Scientist: The target is a SpoIIAA-like protein from Sphaerotilaceae, with this sequence: MNIRQTSKRSSTAFASGIFRPHGQVDIWTEGTIVRLEACGPFNREGVLAMGLAMRDLFAGAPVGPRFADILEMHQSLLASPDALEAFTGFLKTMSEAKTAPVAVAFVAAPEVEGRSLMLPIFARIYAEHGREFAAFETLAEAEAWVRARLGSA

The starting minibinder is: MKRRRVRIGKHRLRIEVDDHHRVSLSVGRGGRLFVRSAENPADPSSAPKLTEAELREAYEAFLEVWEEARR

This is the structural model for those sequences.
């Protein structure tokens, strides 16, 4: 099956200013799924750079009104409290731009640092900002879950 | 500026929150878990590894200091 993809954006290409970003996020699309590969831990500047990369991707290749996110988390899920604050700002910005997904899936293997600590925190943030959220250990599980959400339309 | 030093297991942690210049959680003298600073890029791979329980305790302390700084 041929799935339309966009060119990858990396958060490292959108870092600016005097504070160094921590973490890297690569972003692309596969049909109605926005794929992210994220290598933590994350500071505030890393989240801001990710937000700029996402906006650039959507400006170049809108995904349509109904899509889902899959985030593959590598190395660490740790994010500082001010990074989490920047992340809530990102979620609000995407909602205001009418580019919020119908579902968000994290993929995090058991060995990812801070997995058990951070997943409940992200789940609360997503729920508070109107996103349906689930976390899985494998990409295959996440893909099945988001496709069920997308197909239920 | 809010600061706290805590001992978690065998590790000494330092938490610093200054909305203008620094938000950091440091372990020992050389390890930094998070840094927002103009002068001090951090390499997270150089920080000592904490157990899951130590990470939870450290992060809870970090959140407390962060919330205190926001009052």
């Amino acid at each position: 099956m041929n799935i339309r993809q966009t060119s990858k954006r990396s958060s490292t290409a959108f870092a600016s200013g005097i504070f160094r970003p921590h973490g890297q996020v690569d972003i692309w699309t596969e049909g109605t799924i926005v794929r992210l590969e994220a290598c933590g831990p994350f500071n505030r500047e890393g989240v801001l750079a990710m937000g700029l990369a996402m906006r650039d991707l959507f400006a170049g290749a809108p995904v349509g009104p109904r899509f889902a996110d899959i985030l593959e988390m590598h190395q660490s899920l740790l994010a500082s409290p001010d990074a989490l604050e920047a992340f809530t700002g990102f979620l609000k910005t995407m909602s205001e731009a009418k580019t919020a997904p119908v579902a968000v899936a994290f993929v995090a293997a058991p060995e990812v640092e801070g997995r058990s600590l951070m997943l409940p925190i992200f789940a609360r943030i997503y729920a508070e900002h109107g996103r349906e959220f689930a976390a899985f250990e494998t990409l295959a599980e996440a893909e099945a879950w988001v496709r069920a959400r997308l197909g239920s339309a | 500026m809010k600061r706290r030093r805590v001992r978690i297991g065998k590790h000494r942690l330092r938490i610093e929150v200054d909305d203008h210049h620094r938000v950091s959680l440091s372990v020992g003298r050389g390890g930094r878990l998070f840094v927002r600073s103009a002068e001090n890029p951090a390499d997270p791979s150089s920080a000592p590894k904490l157990t899951e329980a130590e990470l939870r305790e450290a992060y809870e302390a970090f959140l407390e200091v962060w919330e205190e700084a926001r009052r």

Colleague: Every structure and binding outcome we discuss is a computational prediction, and none is an experimental measurement.

Scientist: What does R56->G + Y59->Q do in the binder's helix?

Colleague: Predicted binding is greatly reduced. Both original residues rest against target L117, and Y59 also contacts M118 and hydrogen-bonds to the A79 backbone. The variant cannot be placed reliably, perhaps because it gives up cover for that hydrophobic patch, and glycine also tends to weaken helices.

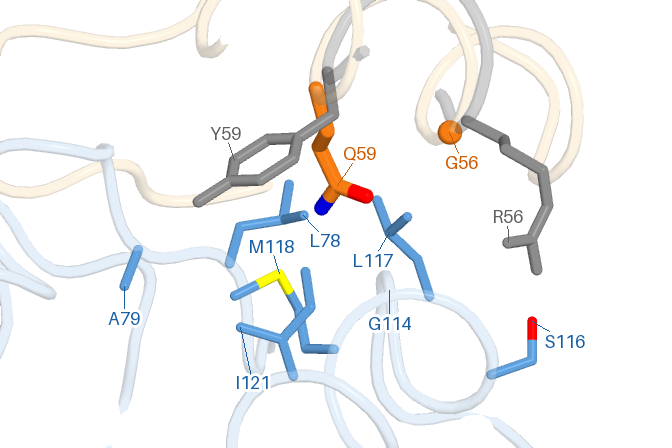
Y59->Q + R56->G laid onto the earlier pose near target A79, L117 and M118, with old side chains gray, new ones orange and target residues blue. In every panel, a dashed line is a polar contact in that particular model; the text follows the consensus of the predictions, so the two can differ.

Scientist: And Y59->S + W66->L, in the same helix?

Colleague: Again, predicted binding is sharply reduced, with no dependable bound arrangement. Binder W66 originally lies against target P81 and D82, so shrinking both aromatics probably removes much of the helix's contact surface.

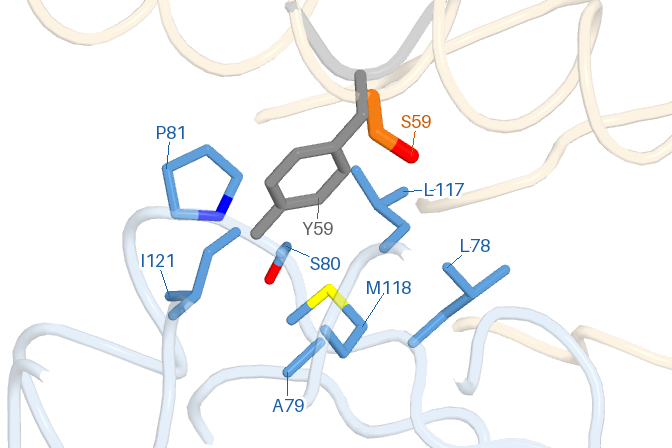
Y59->S laid onto the earlier pose near target A79, L117 and M118.

Scientist: What about R36->N + P41->W, in the binder's fourth strand and following loop?

Colleague: That reduces predicted binding. Binder R36 contacts target F19 and forms a salt bridge with E45; N36 instead hydrogen-bonds to D82, while binder R22 takes over the old partners. The tryptophan loses proline's contact with target R20 and finds no stable replacement, which may contribute.

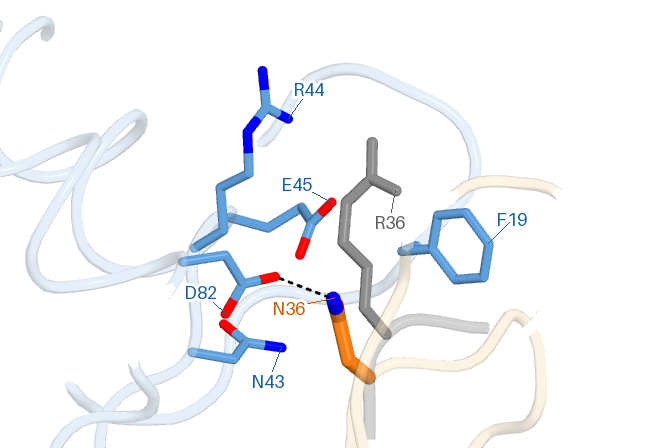
R36->N beside target F19, E45 and D82.

Scientist: How does L63->K + W66->Y fare in the helix?

Colleague: Predicted binding is reduced. Y66 retains target P81 and D82 and adds a hydrogen bond to E85, but K63 only grazes P81, where leucine sat snugly. The lost nonpolar packing may outweigh the new bond.

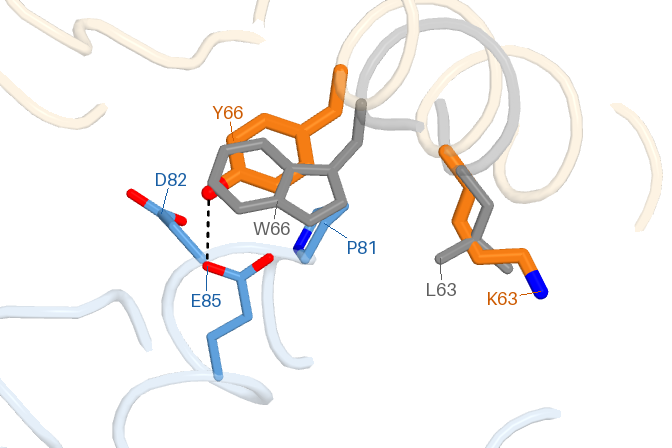
W66->Y + L63->K beside target P81, D82 and E85.

Scientist: Suppose the loops take H20->L + S37->H + P44->I, and the helix W66->N?

Colleague: Predicted binding is strongly reduced, and the binder's placement becomes uncertain. Binder H20 and S37 had only marginal contacts, whereas P44 met target P41, and W66 covered P81 and D82. Losing tryptophan's broad ring is a plausible cause, though it isn't isolated.

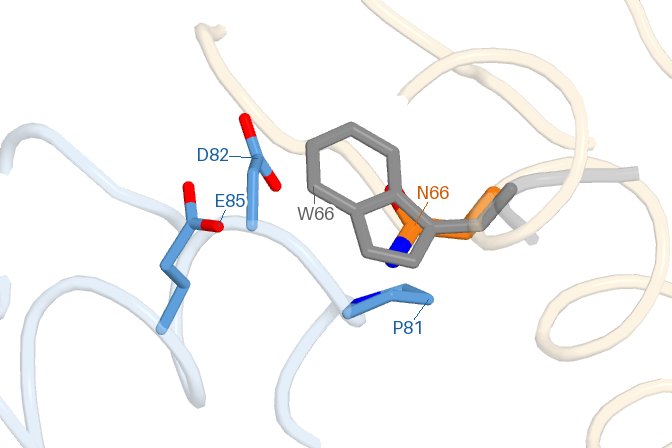
W66->N laid onto the earlier pose near target P81, D82 and E85.

Scientist: What follows from L33->F + P41->E + E52->G + Y59->F, spanning strand, loop and helix?

Colleague: A large reduction in predicted binding, without a trustworthy pose. The substitutions remove the groups through which binder E52 and Y59 hydrogen-bond to target S116 and A79, plus the proline against target R20. Their separate effects are unclear.

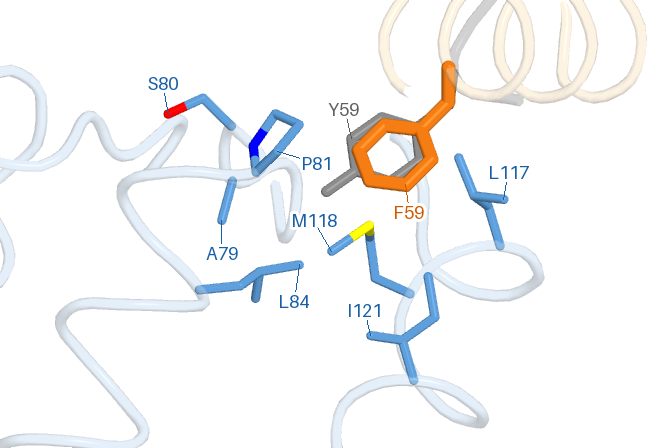
Y59->F beside target A79, P81, L117 and M118.

Scientist: And F34->P + V35->L + R36->F + N40->E, along the fourth strand and loop?

Colleague: Predicted binding is greatly reduced, and the binder shifts. Position 34 loses target L78, A79 and S80, and position 35 loses its backbone hydrogen bond to N43. F36 reaches target S80 and the E40 backbone bonds to H22, but proline, lacking a backbone NH, may disrupt the strand.

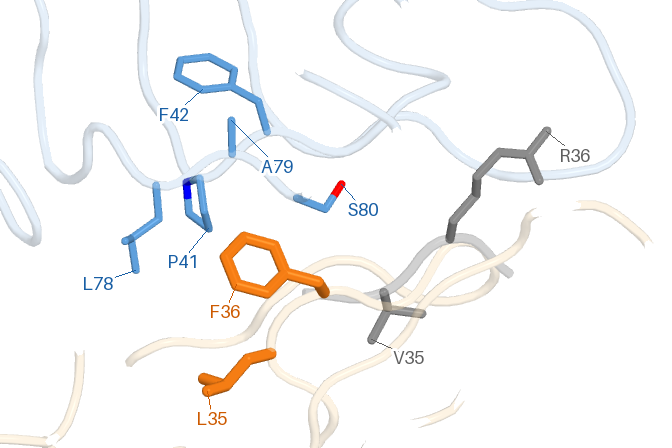
R36->F + V35->L near target P41, L78 and S80, with the old binder laid onto the new pose.

Scientist: What does R36->L + R56->F give?

Colleague: Much reduced predicted binding. In the helix, F56 keeps target L117 and adds S116, while L36 on the strand has no lasting contact. Binder R22 again picks up target F19 and E45, so the contacts don't readily explain so large a drop.

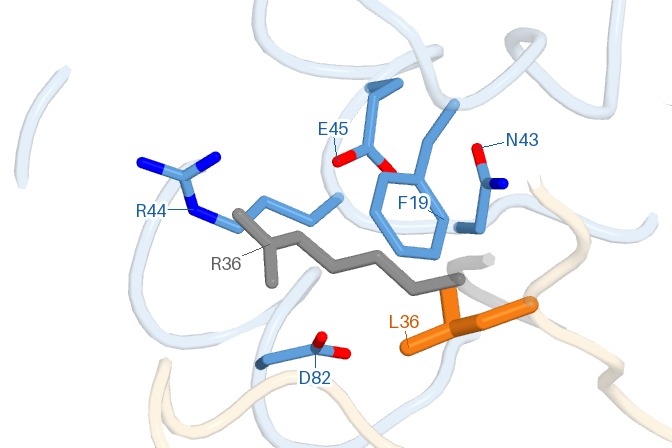
R36->L beside target F19, R44 and E45.

Scientist: How about L33->H + E39->T + E52->D + R70->K?

Colleague: Predicted binding is reduced. On the strand, H33 gains a hydrogen bond to target E113, while T39 in the loop stays unengaged. In the helix, K70 forms a salt bridge with target E85, but the shorter D52 loses the bond to S116. These mixed changes offer no clear explanation.

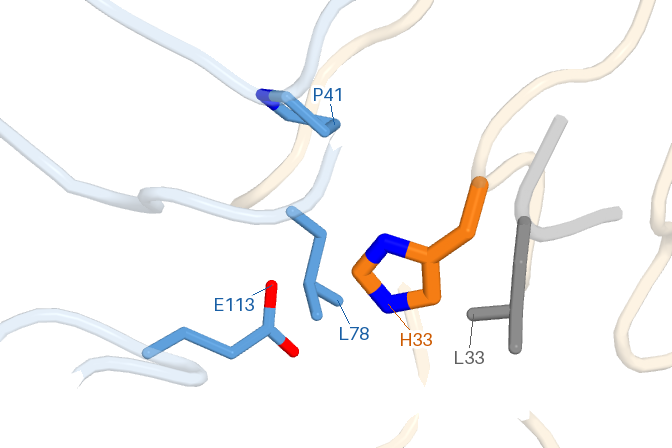
L33->H beside target P41, L78 and E113.

Scientist: What happens with R36->Q + R56->L + Y59->L + F62->L?

Colleague: Predicted binding is severely reduced, and no reliable complex emerges. The three helix positions originally cover target A79, S80, P81, L117 and M118. Leucine is hydrophobic but may fit this surface poorly, and the binder's R36 salt bridge disappears too.

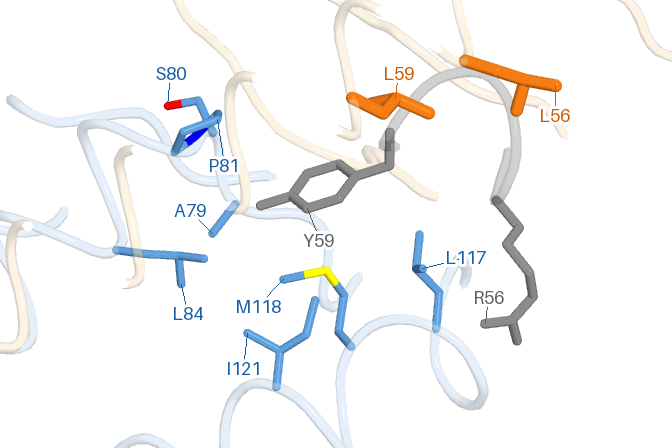
Y59->L + R56->L laid onto the earlier pose near target A79, P81 and L117.

Scientist: And L33->Q + F34->Y, on the fourth strand?

Colleague: This pair greatly reduces predicted binding. Q33 makes no consistent contact, and Y34 keeps target L78 but trades A79 and S80 for E113. The binder shifts, with its R22 replacing R36 at target F19 and E45. Added polarity may suit this stretch poorly.

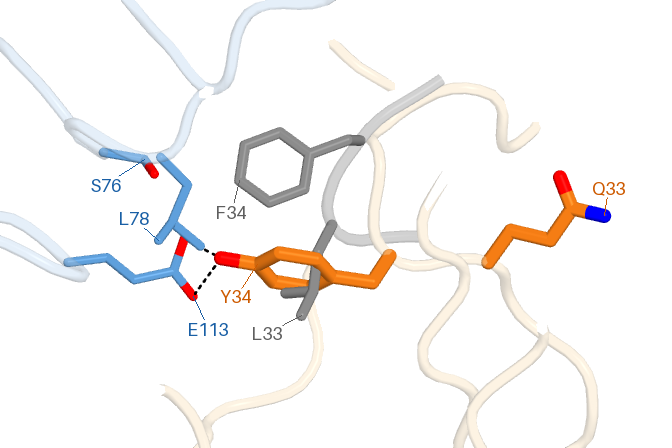
F34->Y + L33->Q near target S76, L78 and E113, with the old binder laid onto the new pose.

Scientist: What about R36->Y + F62->M?

Colleague: Predicted binding is improved, making this the best design so far. Y36 only brushes target S80, binder R22 takes up F19 and E45, and M62 keeps P81. Binder Y59 loses target A79 and M118. The contacts leave the gain unexplained, since the same handover to R22 occurs in poorer variants.

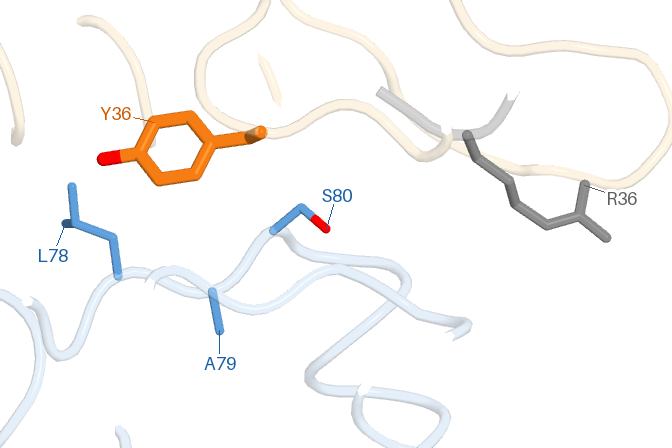
R36->Y near target L78, A79 and S80, with the old binder laid onto the new pose.

Scientist: Carrying both forward, what does R22->D + Y36->Q do in the third and fourth strands?

Colleague: It reduces predicted binding. Binder R22 had contacted target F19 and paired with E45. D22 pairs with target R44 instead but sits near E45 and D82, which probably repel it. Q36 makes only glancing contacts.

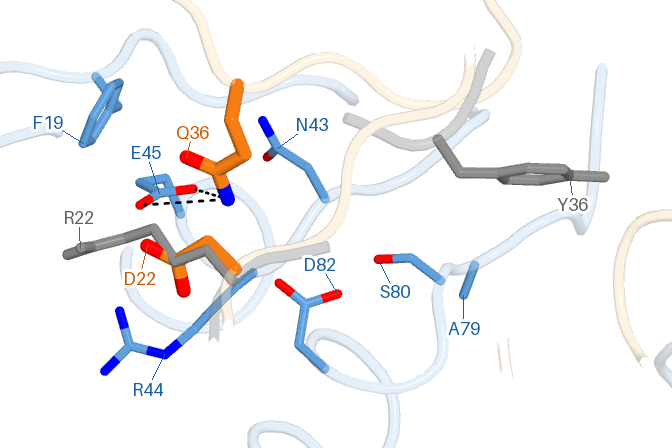
R22->D + Y36->Q beside target F19, R44, E45 and D82.

Scientist: And R22->S + Y36->V?

Colleague: Predicted binding is reduced here too. S22 hydrogen-bonds to target E45 and V36 settles against S80, but the salt bridge and arginine's F19 contact are gone. Both variants suggest that binder position 22 benefits from a long, positive side chain, although each also changes position 36.

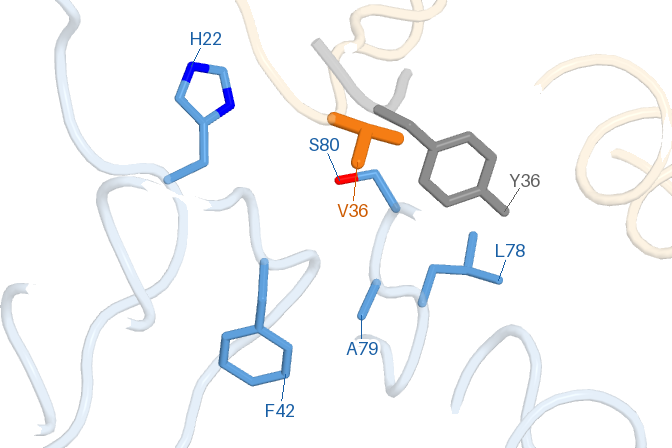
Y36->V beside target L78, A79 and S80.

Scientist: How does Y36->F + A38->P + E39->T + Y59->F fare?

Colleague: Predicted binding is improved, and all four enter the best design so far. Without its hydroxyl, F36 nestles among target P41, F42, L78, A79 and S80, a largely nonpolar site. In the loop, P38 adds a backbone hydrogen bond with target R20, and T39 meets F19. F59 keeps tyrosine's current partners, target P81, L84, L117 and I121. The new strand and loop contacts probably help, but no single substitution can take the credit.

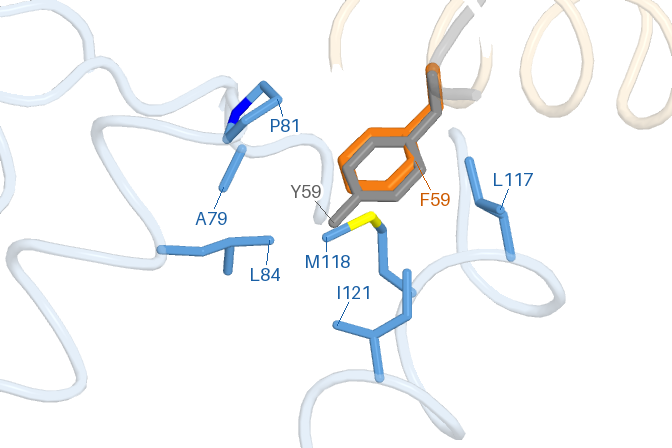
Y59->F beside target P81, L84, L117 and I121.

Scientist: From there, what about H21->Q + F36->Y + A42->T + F59->H?

Colleague: Predicted binding is reduced. Y36 leaves the site phenylalanine filled, H59 loses target L84, and T42 loses a faint contact with H22. Q21, like histidine, only skims target D82. Both aromatic sites seem to prefer nonpolar rings in this design.

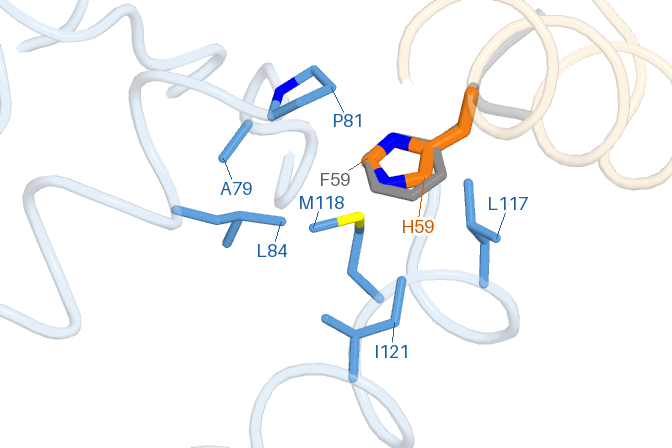
F59->H beside target P81, L84, L117 and I121.

Scientist: What does N40->E + E52->D give, in the loop and helix?

Colleague: Improved predicted binding, so both join the best design so far. E40 keeps the backbone hydrogen bond to target H22, while D52 loses bonds to G114 and S116. Elsewhere, binder V23 gains target S80, T39 gains I18, and P38 loses F19. A subtle resettling may help, but the direct contacts don't explain it, and both substitutions appeared in poorer combinations earlier.

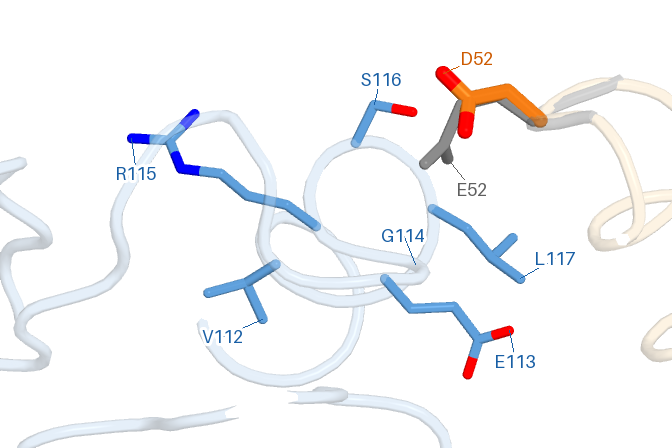
E52->D beside target G114, S116 and L117.

Scientist: And V23->I + A42->P, in the third strand and loop?

Colleague: Predicted binding is reduced. I23 keeps its backbone hydrogen bond to target D82 but exchanges S80 for P81, and P42 still meets target H22. Binder T39 loses target I18 as P38 regains F19. The bulkier isoleucine or the stiffer loop may disturb the fit.

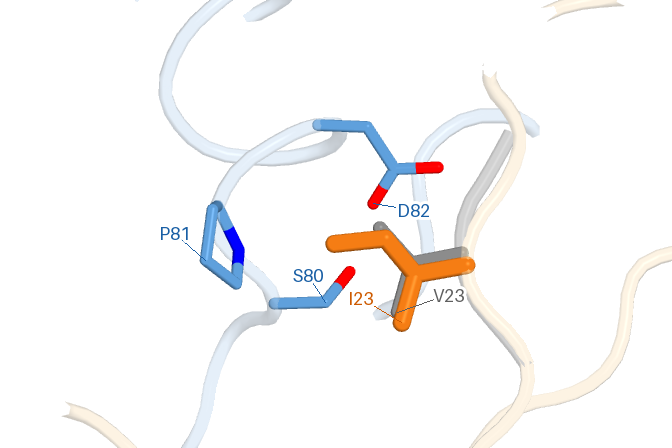
V23->I beside target S80, P81 and D82.

Scientist: What about V23->P + A42->P?

Colleague: That also reduces predicted binding. P23 cannot donate the backbone hydrogen bond to target D82 and also loses S80, while P42 moves from target H22 to P41. Binder R22 gains a salt bridge with D82, but V35 loses its bond to target H22, and F36 loses target P41 and F42. Both variants share A42->P, so position 23 may not be responsible.

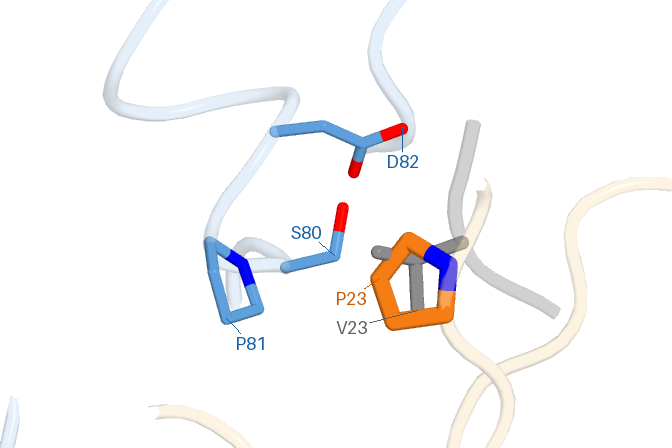
V23->P beside target S80, P81 and D82.

Scientist: Which design is best overall?

Colleague: The one carrying R36->F + A38->P + E39->T + N40->E + E52->D + Y59->F + F62->M, whose predicted binding is greatly improved over the start, with a confidently modelled interface. Its sequence is: MKRRRVRIGKHRLRIEVDDHHRVSLSVGRGGRLFVFSPTEPADPSSAPKLTDAELREAFEAMLEVWEEARR

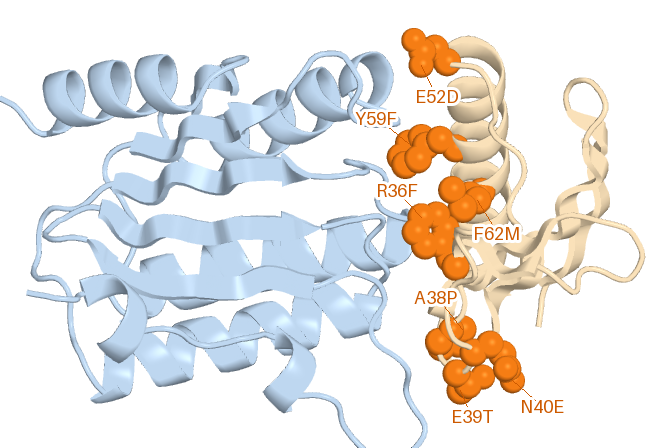
The final complex, with the target pale blue, the binder pale orange and side chains that differ from the start as orange spheres.

Scientist: What does this target want from a binder?

Colleague: The predictions favor two nonpolar aromatic anchors: binder F36 between target P41, F42 and L78 to S80, and binder F59 against target P81, L84, L117 and I121. Hydrophobic M62, L63 and a large W66 extend the helix's coverage around target P81.

They also favor backbone hydrogen bonds, from binder V35, S37, P38 and E40 to the target's R20, H22 and N43 region, and from binder V23 to target D82. Long, positive side chains at binder positions 22 and 70 pair with target E45 and E85.

The predictions disfavor small or more polar replacements at binder positions 59, 63 and 66, losing arginine at 22, and proline at 23, 34 or 42, although proline fits at 38. These preferences are inferred from combined substitutions, and context matters: both phenylalanine anchors also appear in variants with greatly reduced predicted binding.